A lysine on one of the target's helices, held between a pair of antibody aspartates, was the most distinctive residue of the site. The target was the RNA polymerase sigma factor SigM from Pseudonocardia, and the binder was an antibody Fv. All complexes were modeled, so every structure and binding outcome here was a prediction, not a measurement.

Target sequence: MTTVDRPPRPAAPDLDEVFRRYADRLWSVALRMLGDPGEAEDAVQEAFLAALRSPGFRGDAAAGTWLHRILVNGCVDRIRAAGRRRGHTRSTTPAVASDPAGRLVTRLAVDEALARLPADQRAAVVLVDGLGYSVAETAAIVGVPPGTIKSRCARGRRRLAGFLGHLREDDR

Starting design: VH: QVQLVQSGAEVKKPGASVKVSCKASGYTFDDYNLHWVRQAPGQGLEWMGRINISSGIKKYAPRLQDRVTMTRDTSTSTVYMELSSLRSEDTAVYYCARSDFFSFDYWGQGTTVTVSS VL: DVVMTQSPLSLPVTLGQPASISCKSSQSSLYFNVNANLNWFQQRPGQSPRRLIYEVSNRASGVPDRFSGSGSGTDFTLKISRVEAEDVGVYYCMQANFYLATFGQGTRLEIK

Modelled complex:
């Protein structure tokens, strides 16, 4: 009598290969959300560490998607933590650097303008406009009402248009 | 209850344009993204693009980018899809769909567009 | 470009028997949300598509428990444990991310 062999469980993902495939993309998301290269690098590293420690991590079934979720949530948590410490001075302020009043729009200028937004407005604009999340999805991720996300996006878009002179949205 | 109600069937000649409407009800219109998906006779589903209702920002499928335009009117809770320079290959049923975390939870009834000379 | 490949494209099934539909993605590593955004839709004859499964394995509201989704990486499966007459139609997998959505070619399920 022949027993039916079960297929072996897929091997756990090679974390070095996962890091190589996703690191640049995750870092770009984190940089746009946090506005600071050092914070972005830390957030990406924390996302990989969280994946390693998670009891829910099960091979490569959701490795890329799971890392993206961890990163976005980690960035939101960092933004909330920074907001709670508003009365405390930090030496690294993304908006401290002097910005010449440039009228030309470049990819670097867009990233710099994003970094000058208040953190809550930047997160809303990046999630909605950059990553394509709806207002309702962004509200669920950030943990605020949809109306709050709408107002943050409206103010963030207006500030971006003022900084860049050319980023005028169709939205009123 | 969420409803997406589309405009009626259209017959067009090659080279013309068509504009299909999708009226949303039963939810907060500008909280969600809307997508357009088409299906040629006997063929599968083809994603055409999406519009973020809150921002007005659009993303189109690369194959259609030069010919498709999506707009919205928040005062009437309506999204529009316009396809220009029509060809016989554009004969299809056109659907609007609402997304929730990159999944289409509600679909319109479909609008048949026929392109014939 | 991402390609979603379904097999089989035509699936005749005896009533009451199981059915299985495969979906493979060509570029899992280029899209962060492939597994979380893998969806299955059912289109009955003459109707709009309806969502069956989202995020690989979660059944949408109102979908019978005879439908199940599974998979990882680039390989995904929709299973129907016992096919019923109302299951006739075309089944589509779709993956989406914040840039694009891409459908498989469809699998036509028929009762033989």
């Amino acid at each position: 009598m022949t027993t039916v062999d079960r297929p072996p469980r897929p091997a756990a993902p090679d974390l070095d290969e996962v890091f190589r495939r996703y690191a640049d993309r995750l870092w770009s998301v984190a940089l746009r959300m946090l506005g600071d290269p050092g914070e972005a690098e830390d957030a990406v590293q924390e996302a990989f560490l969280a994946a390693l420690r998670s009891p829910g991590f099960r091979g490569d079934a959701a490795a890329g998607t799971w890392l993206h979720r961890i990163l976005v949530n980690g960035c939101v948590d960092r933004i909330r933590a920074a907001g709670r410490r508003r009365g405390h001075t930090r030496s690294t302020t993304p908006a401290v650097a002097s910005d010449p009043a440039g009228r030309l729009v470049t990819r670097l200028a867009v990233d710099e303008a994003l970094a000058r937004l208040p953190a809550d407005q930047r997160a809303a604009v990046v999630l909605v406009d950059g990553l394509g999340y709806s207002v309702a999805e962004t509200a669920a991720i950030v943990g605020v009402p949809p109306g709050t996300i709408k107002s943050r996006c409206a103010r963030g878009r207006r500030r971006l248009a003022g900084f860049l002179g050319h980023l005028r949205e169709d939205d009123r | 209850q969420v409803q997406l109600v589309q405009s009626g069937a259209e017959v067009k000649k090659p080279g013309a344009s068509v504009k299909v409407s999708c009226k949303a009800s039963g939810y907060t219109f500008d909280d969600y993204n809307l997508h357009w998906v088409r299906q040629a006779p006997g063929q599968g589903l083809e994603w055409m693009g999406r519009i973020n209702i809150s921002s007005g920002i659009k993303k189109y499928a690369p194959r259609l980018q030069d010919r498709v335009t999506m707009t919205r009117d928040t005062s009437t809770s309506t999204v529009y899809m316009e396809l220009s320079s029509l060809r016989s290959e554009d004969t299809a049923v056109y659907y609007c769909a609402r997304s929730d975390f990159f999944s289409f939870d509600y679909w319109g009834q479909g609008t048949t567009v026929t392109v014939s000379s | 470009d991402v390609v979603m490949t379904q097999s089989p494209l035509s699936l005749p099934v005896t009533l009451g028997q199981p059915a299985s539909i495969s979906c493979k993605s060509s570029q899992s590593s280029l899209y962060f949300n492939v597994n979380a955004n893998l969806n299955w839709f059912q289109q009955r004859p003459g109707q709009s598509p309806r969502r069956l499964i989202y995020e690989v394995s979660n059944r949408a509201s109102g979908v019978p428990d005879r439908f199940s989704g599974s998979g990882s990486g680039t390989d995904f499966t929709l299973k129907i444990s016992r096919v019923e007459a109302e299951d006739v139609g075309v089944y589509y997998c779709m993956q989406a991310n914040f840039y694009l959505a891409t459908f498989g070619q469809g699998t036509r399920l028929e009762i033989k």

Numbering ran sequentially along each chain. Binder residues were marked HC (heavy chain) or LC (light chain), and unmarked residues belonged to the target.

The lysine was K150, which formed salt bridges with HC D30 and HC D31. The latter also made backbone hydrogen bonds with S134, V135 and A136, while HC F101 lay against Y133, E137 and I141. LC A36 hydrogen-bonded to T65, and LC F98 rested on R25 and L131. This design was the first incumbent.

Design 1 combined HC Y32->D, HC S99->L and LC N33->I, and predicted affinity decreased sharply. HC Y32 had covered A136, whereas HC S99 and LC N33 had only grazed E137 and T65, respectively. No reliable complex emerged. Trading an aromatic ring for a charge beside alanine may have removed useful packing.

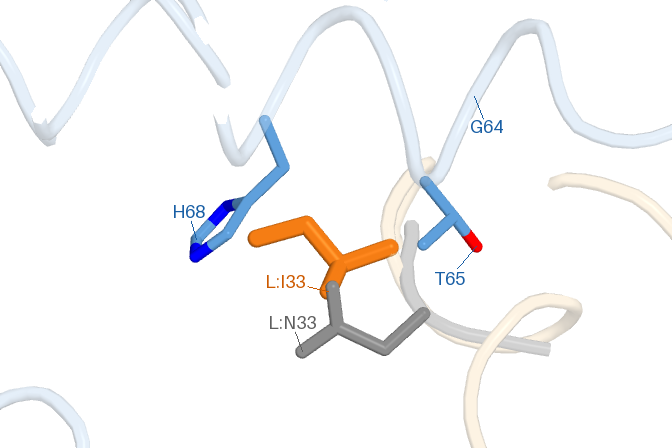
LC N33->I overlaid on the incumbent's pose near G64, T65 and H68, with the old side chain gray, the new one orange and target residues blue. Throughout, dashed lines are the polar contacts of just the one model drawn; the text follows the consensus of the predictions, so the two can differ.

Design 2, HC D30->N with HC F102->L, was strongly disfavored by the calculation. Its placement was uncertain, but a neutral amide could not have kept the salt bridge to K150, and leucine offered Y133 no aromatic face. Either loss could have mattered.

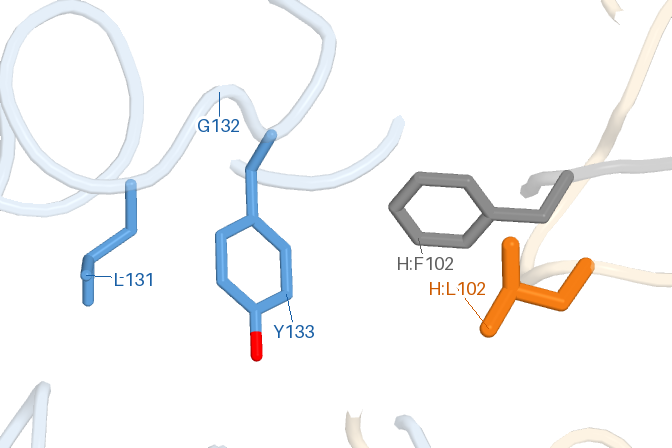
HC F102->L beside L131, G132 and Y133.

Design 3 carried HC N52->Y, HC D100->K, LC F32->N and LC A36->T, and was predicted to bind far worse. Lysine looked complementary to nearby E137, yet no dependable pose resulted. A tyrosine may have been too bulky where HC N52 had skimmed V128, Y133 and S134.

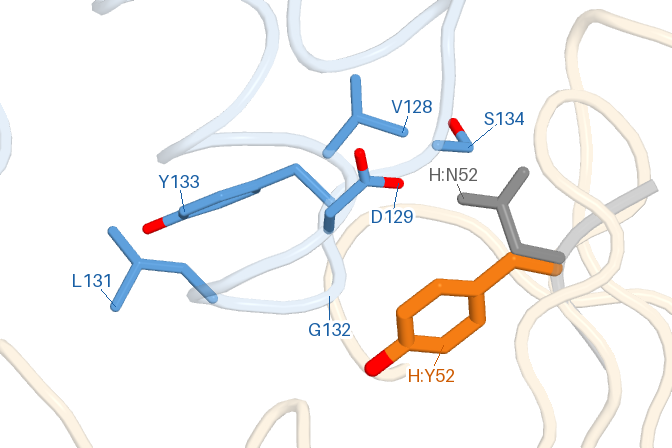
HC N52->Y overlaid on the incumbent's pose near V128, Y133 and S134.

With HC S99->Y and LC N33->G, design 4 had much lower predicted affinity. The original residues had made only marginal contact with E137 and T65, and the variant could not be placed reliably, so the contacts left this loss unexplained.

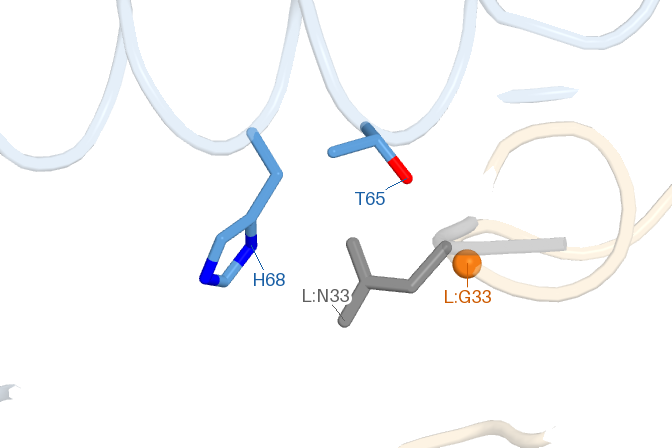
LC N33->G near T65 and H68.

Design 5 paired HC D31->V with LC F32->D and was predicted to bind worse. Its new contacts were unresolved. LC F32 had merely brushed Y22, which made the loss of HC D31's charge beside K150 the likelier cause.

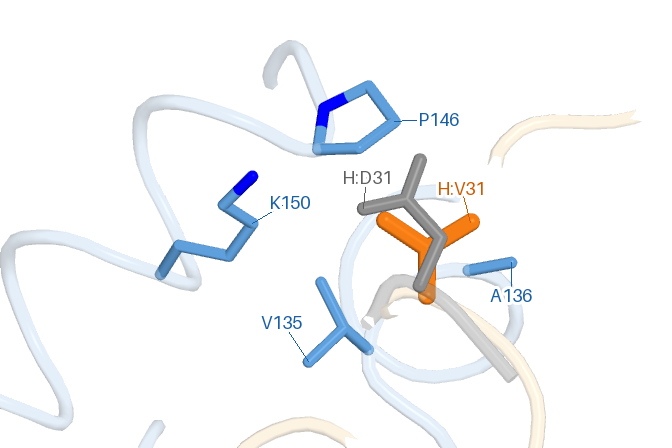
HC D31->V among V135, A136, P146 and K150.

Design 6 introduced HC D100->Y and LC L30->G, and predicted affinity increased. The aspartate had sat near the like-charged E137, whereas tyrosine packed against both A136 and E137, plausibly replacing repulsion with useful contact. The binder shifted, LC G30 came just within reach of Y22, and LC F98 gained Y133. Both mutations entered the incumbent.

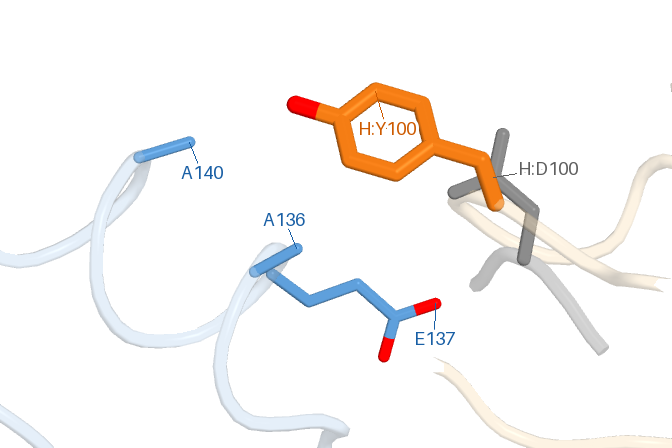
HC D100->Y beside A136, E137 and A140.

In design 7, HC D31->F, LC G30->L and LC F98->M left predicted affinity far lower. No trustworthy pose was found. The mutations removed a charged partner of K150 and the ring lying on Y133, besides undoing the recent glycine, so several causes were possible.

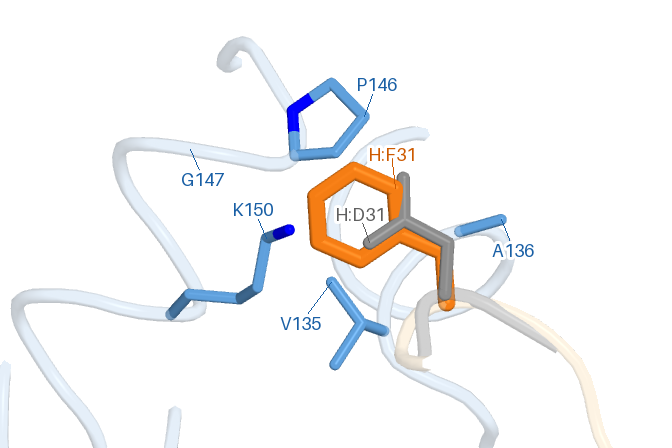
HC D31->F overlaid on the incumbent's pose near V135, P146 and K150.

Design 8 tried HC Y100->I, HC F102->P and LC G30->N, which the calculation heavily disfavored. The binding geometry was unclear. Isoleucine may have covered A136 and E137 less well than the flat ring had, and proline could have distorted CDR-H3.

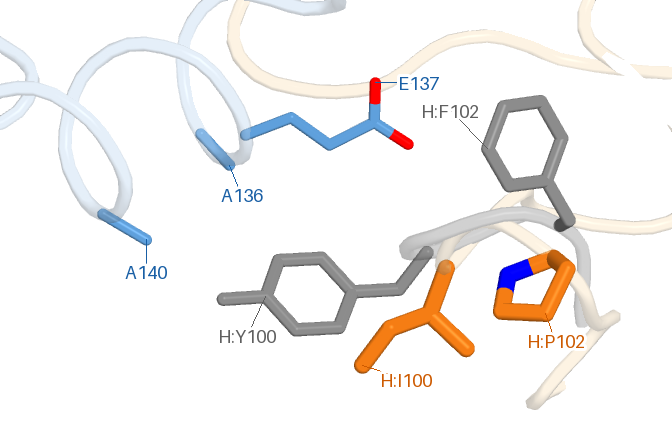
HC Y100->I and HC F102->P overlaid on the incumbent's pose near A136, E137 and A140.

Design 9 comprised HC S54->G, HC I57->E, HC Y100->R and LC Q27->L, and was predicted to bind much worse. It gave no dependable complex. Glycine lacked the hydroxyl that had bonded to R157, and glutamate brought a like charge to where HC I57 had rested on D129. Any attraction between the new arginine and E137 apparently did not compensate.

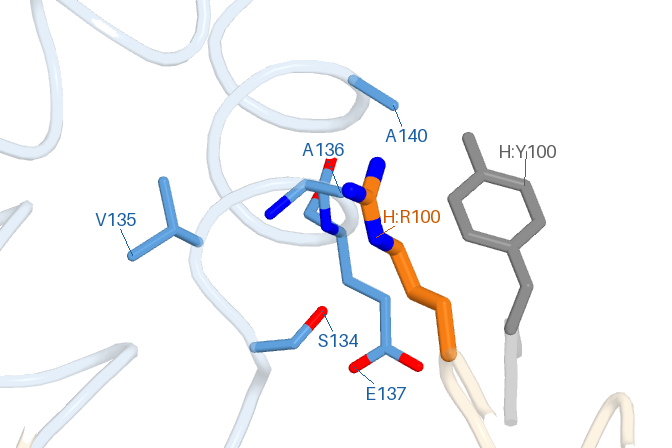
HC Y100->R overlaid on the incumbent's pose near A136, E137 and A140.

Design 10, LC Q27->V with LC N35->Y, left predicted affinity essentially unchanged. Although the pose moved, LC position 27 still had no lasting contact, and the new tyrosine only brushed Y22 and T65. Design 6 remained the incumbent.

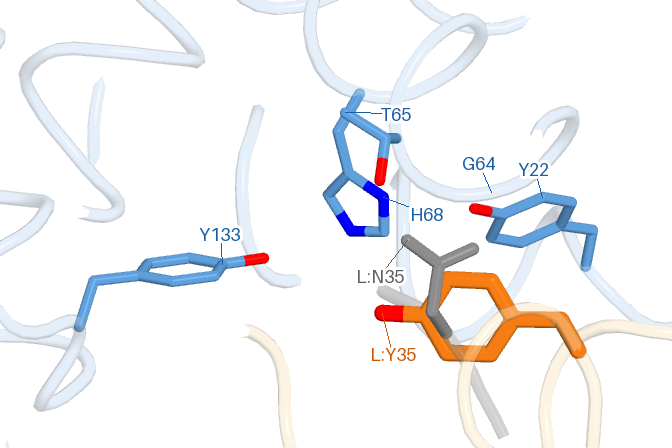
LC N35->Y near Y22 and T65, with the earlier binder overlaid on the new pose.

Design 11 made the single mutation LC V34->H, and predicted affinity was higher. Valine had made no stable contact, but histidine lay against R20 and formed a backbone hydrogen bond with D24. As the binder resettled, LC Y31 gained packing on W27 and hydrogen bonds to D24 and E41. A polar ring seemed to suit this charged helix and to help seat CDR-L1 along it. This became the incumbent.

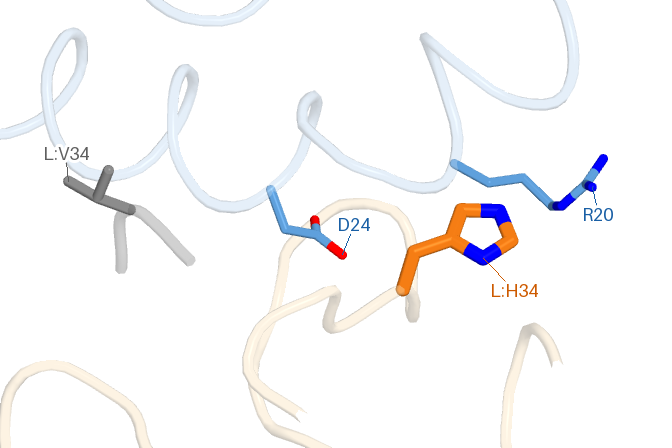
LC V34->H near R20 and D24, with the earlier binder overlaid on the new pose.

Design 12 combined HC D31->I, HC R50->Q, LC F32->H and LC N37->E, and predicted affinity decreased steeply. The variant's pose was uncertain. By then LC F32 had nestled among F19, A23, D24, W27, E41 and V44, a partly hydrophobic patch that histidine may have suited poorly. An aspartate facing K150 was also gone, and LC N37's hydrogen bond to R25 was at risk.

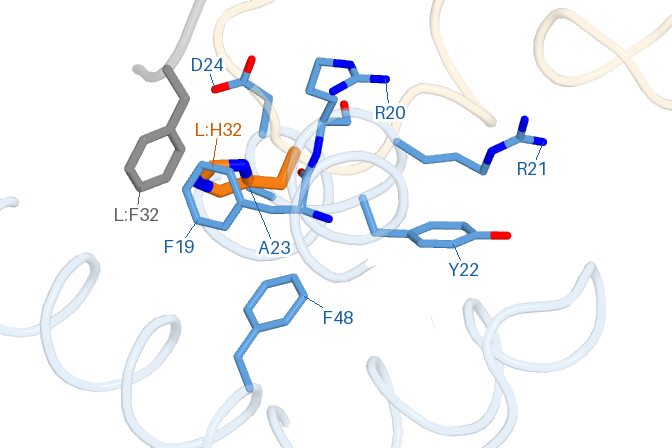
LC F32->H overlaid on the incumbent's pose near F19, A23 and D24.

Design 13 brought together HC S55->N, HC S99->E and LC F32->Y, and was favored by the calculation. HC N55 hydrogen-bonded to D129, which the shorter serine had hardly reached, and HC D31 gained packing on V135. These gains may have outweighed the apparent costs: HC E99 sat near the like-charged E137, and HC I57 no longer packed against D129. LC Y32 kept A23, D24 and W27 but gave up F19, E41 and V44. The contacts explained the result only partly, and all three mutations were carried forward.

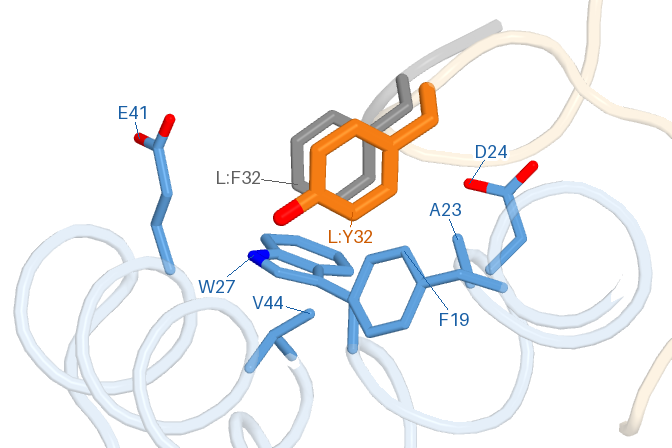
LC F32->Y with F19, A23, D24, W27, E41 and V44.

Design 14 changed only HC N33->T and was predicted to bind about equally well. Threonine lost the hydrogen bond to the G132 backbone and most of the contact with S134, and the HC D30 salt bridge to K150 disappeared. HC R50 took over bonding to G132, and HC D31 gained packing on A136, which perhaps balanced the losses. The mutation was not kept.

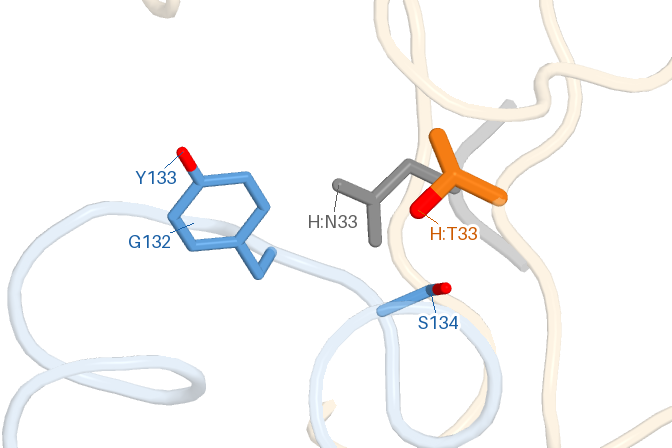
HC N33->T beside G132, Y133 and S134.

For design 15, with HC S54->Y, LC Y31->I, LC N37->D and LC A96->M, predicted affinity increased. Where serine had made glancing contact, HC Y54 spread across V128, V135, K150, C153 and R157 and hydrogen-bonded to the K150 backbone, apparently filling unused space. LC D37 formed a salt bridge with R25 as LC E55 lost its own, and LC M96 added a backbone hydrogen bond to that arginine. LC I31 retained D24 and W27 but lost E41. Elsewhere, HC D31 gained packing on P146, HC F101 on T65 and LC V56 on R21. No mutation could be credited alone, and all four joined the incumbent.

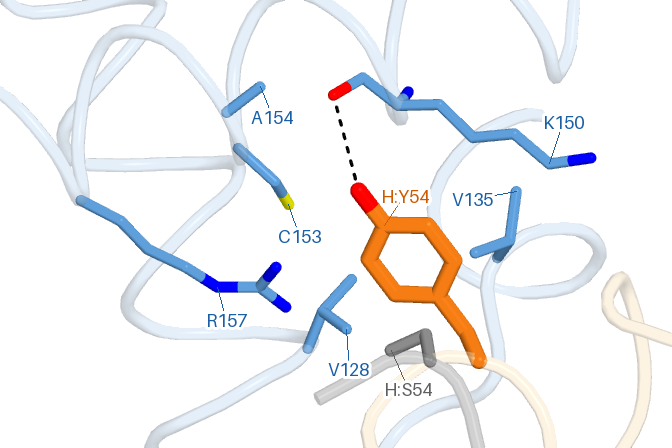
HC S54->Y among V128, V135, K150, C153 and R157.

Design 16 paired HC D31->W with LC E55->I, and predicted affinity was lower. Tryptophan kept the backbone hydrogen bonds and lay against V135 and P146, but lost the K150 salt bridge. Isoleucine gave up the hydrogen bonds to R21 and Y22 and scarcely reached either. The contacts of HC F101 with T65, LC V56 with R21 and LC M96 with R25 also vanished. Hydrophobic bulk seemed a poor substitute for these polar interactions.

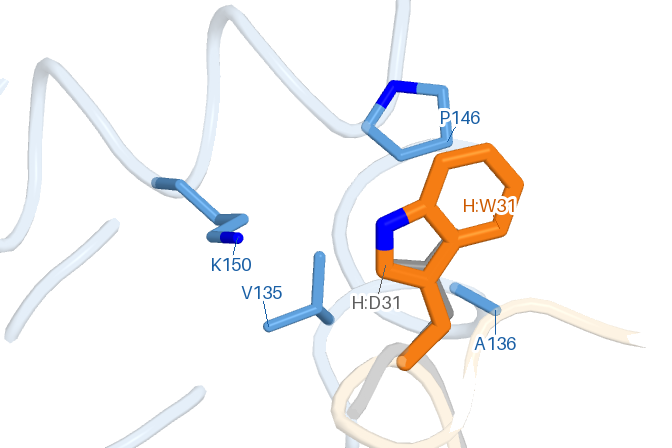
HC D31->W among V135, A136, P146 and K150.

Design 15 was therefore the best overall, and was predicted to bind far better than the start.

Final design: VH: QVQLVQSGAEVKKPGASVKVSCKASGYTFDDYNLHWVRQAPGQGLEWMGRINIYNGIKKYAPRLQDRVTMTRDTSTSTVYMELSSLRSEDTAVYYCAREYFFSFDYWGQGTTVTVSS VL: DVVMTQSPLSLPVTLGQPASISCKSSQSSGIYNHNADLNWFQQRPGQSPRRLIYEVSNRASGVPDRFSGSGSGTDFTLKISRVEAEDVGVYYCMQMNFYLATFGQGTRLEIK

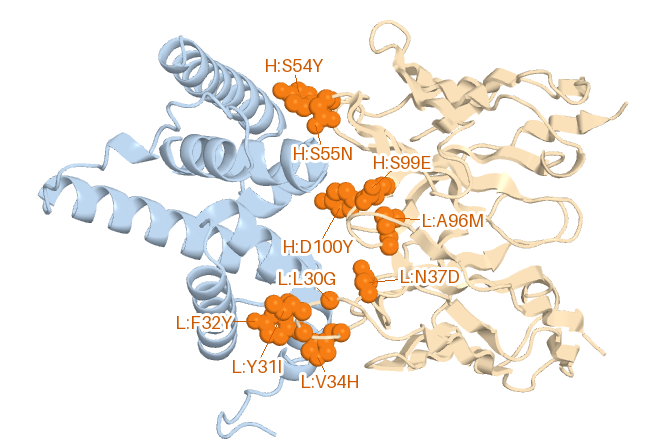
The whole final complex, with the target pale blue, the binder pale orange and side chains that differ from the start as orange spheres.

Against this target, the predictions favored acidic side chains facing the basic residues: HC D30 and HC D31 at K150, and LC D37 at R25. They favored aromatic rings over the helices, with HC Y54 between V128 and R157, HC Y100 and HC F101 around E137, and LC Y32 on W27. LC H34, the only mutation to raise predicted affinity on its own, placed a polar ring at R20 and D24, while HC N55 and LC E55 supplied hydrogen bonds to D129 and Y22.

The predictions disfavored designs with a hydrophobic residue replacing HC D31, or with the rings of HC Y100 or HC F102 removed, although those mutations always came with others. The preferred binder kept its charged anchor on K150, surrounded it with aromatic packing, and laid CDR-L1 along the helix from R20 to W27.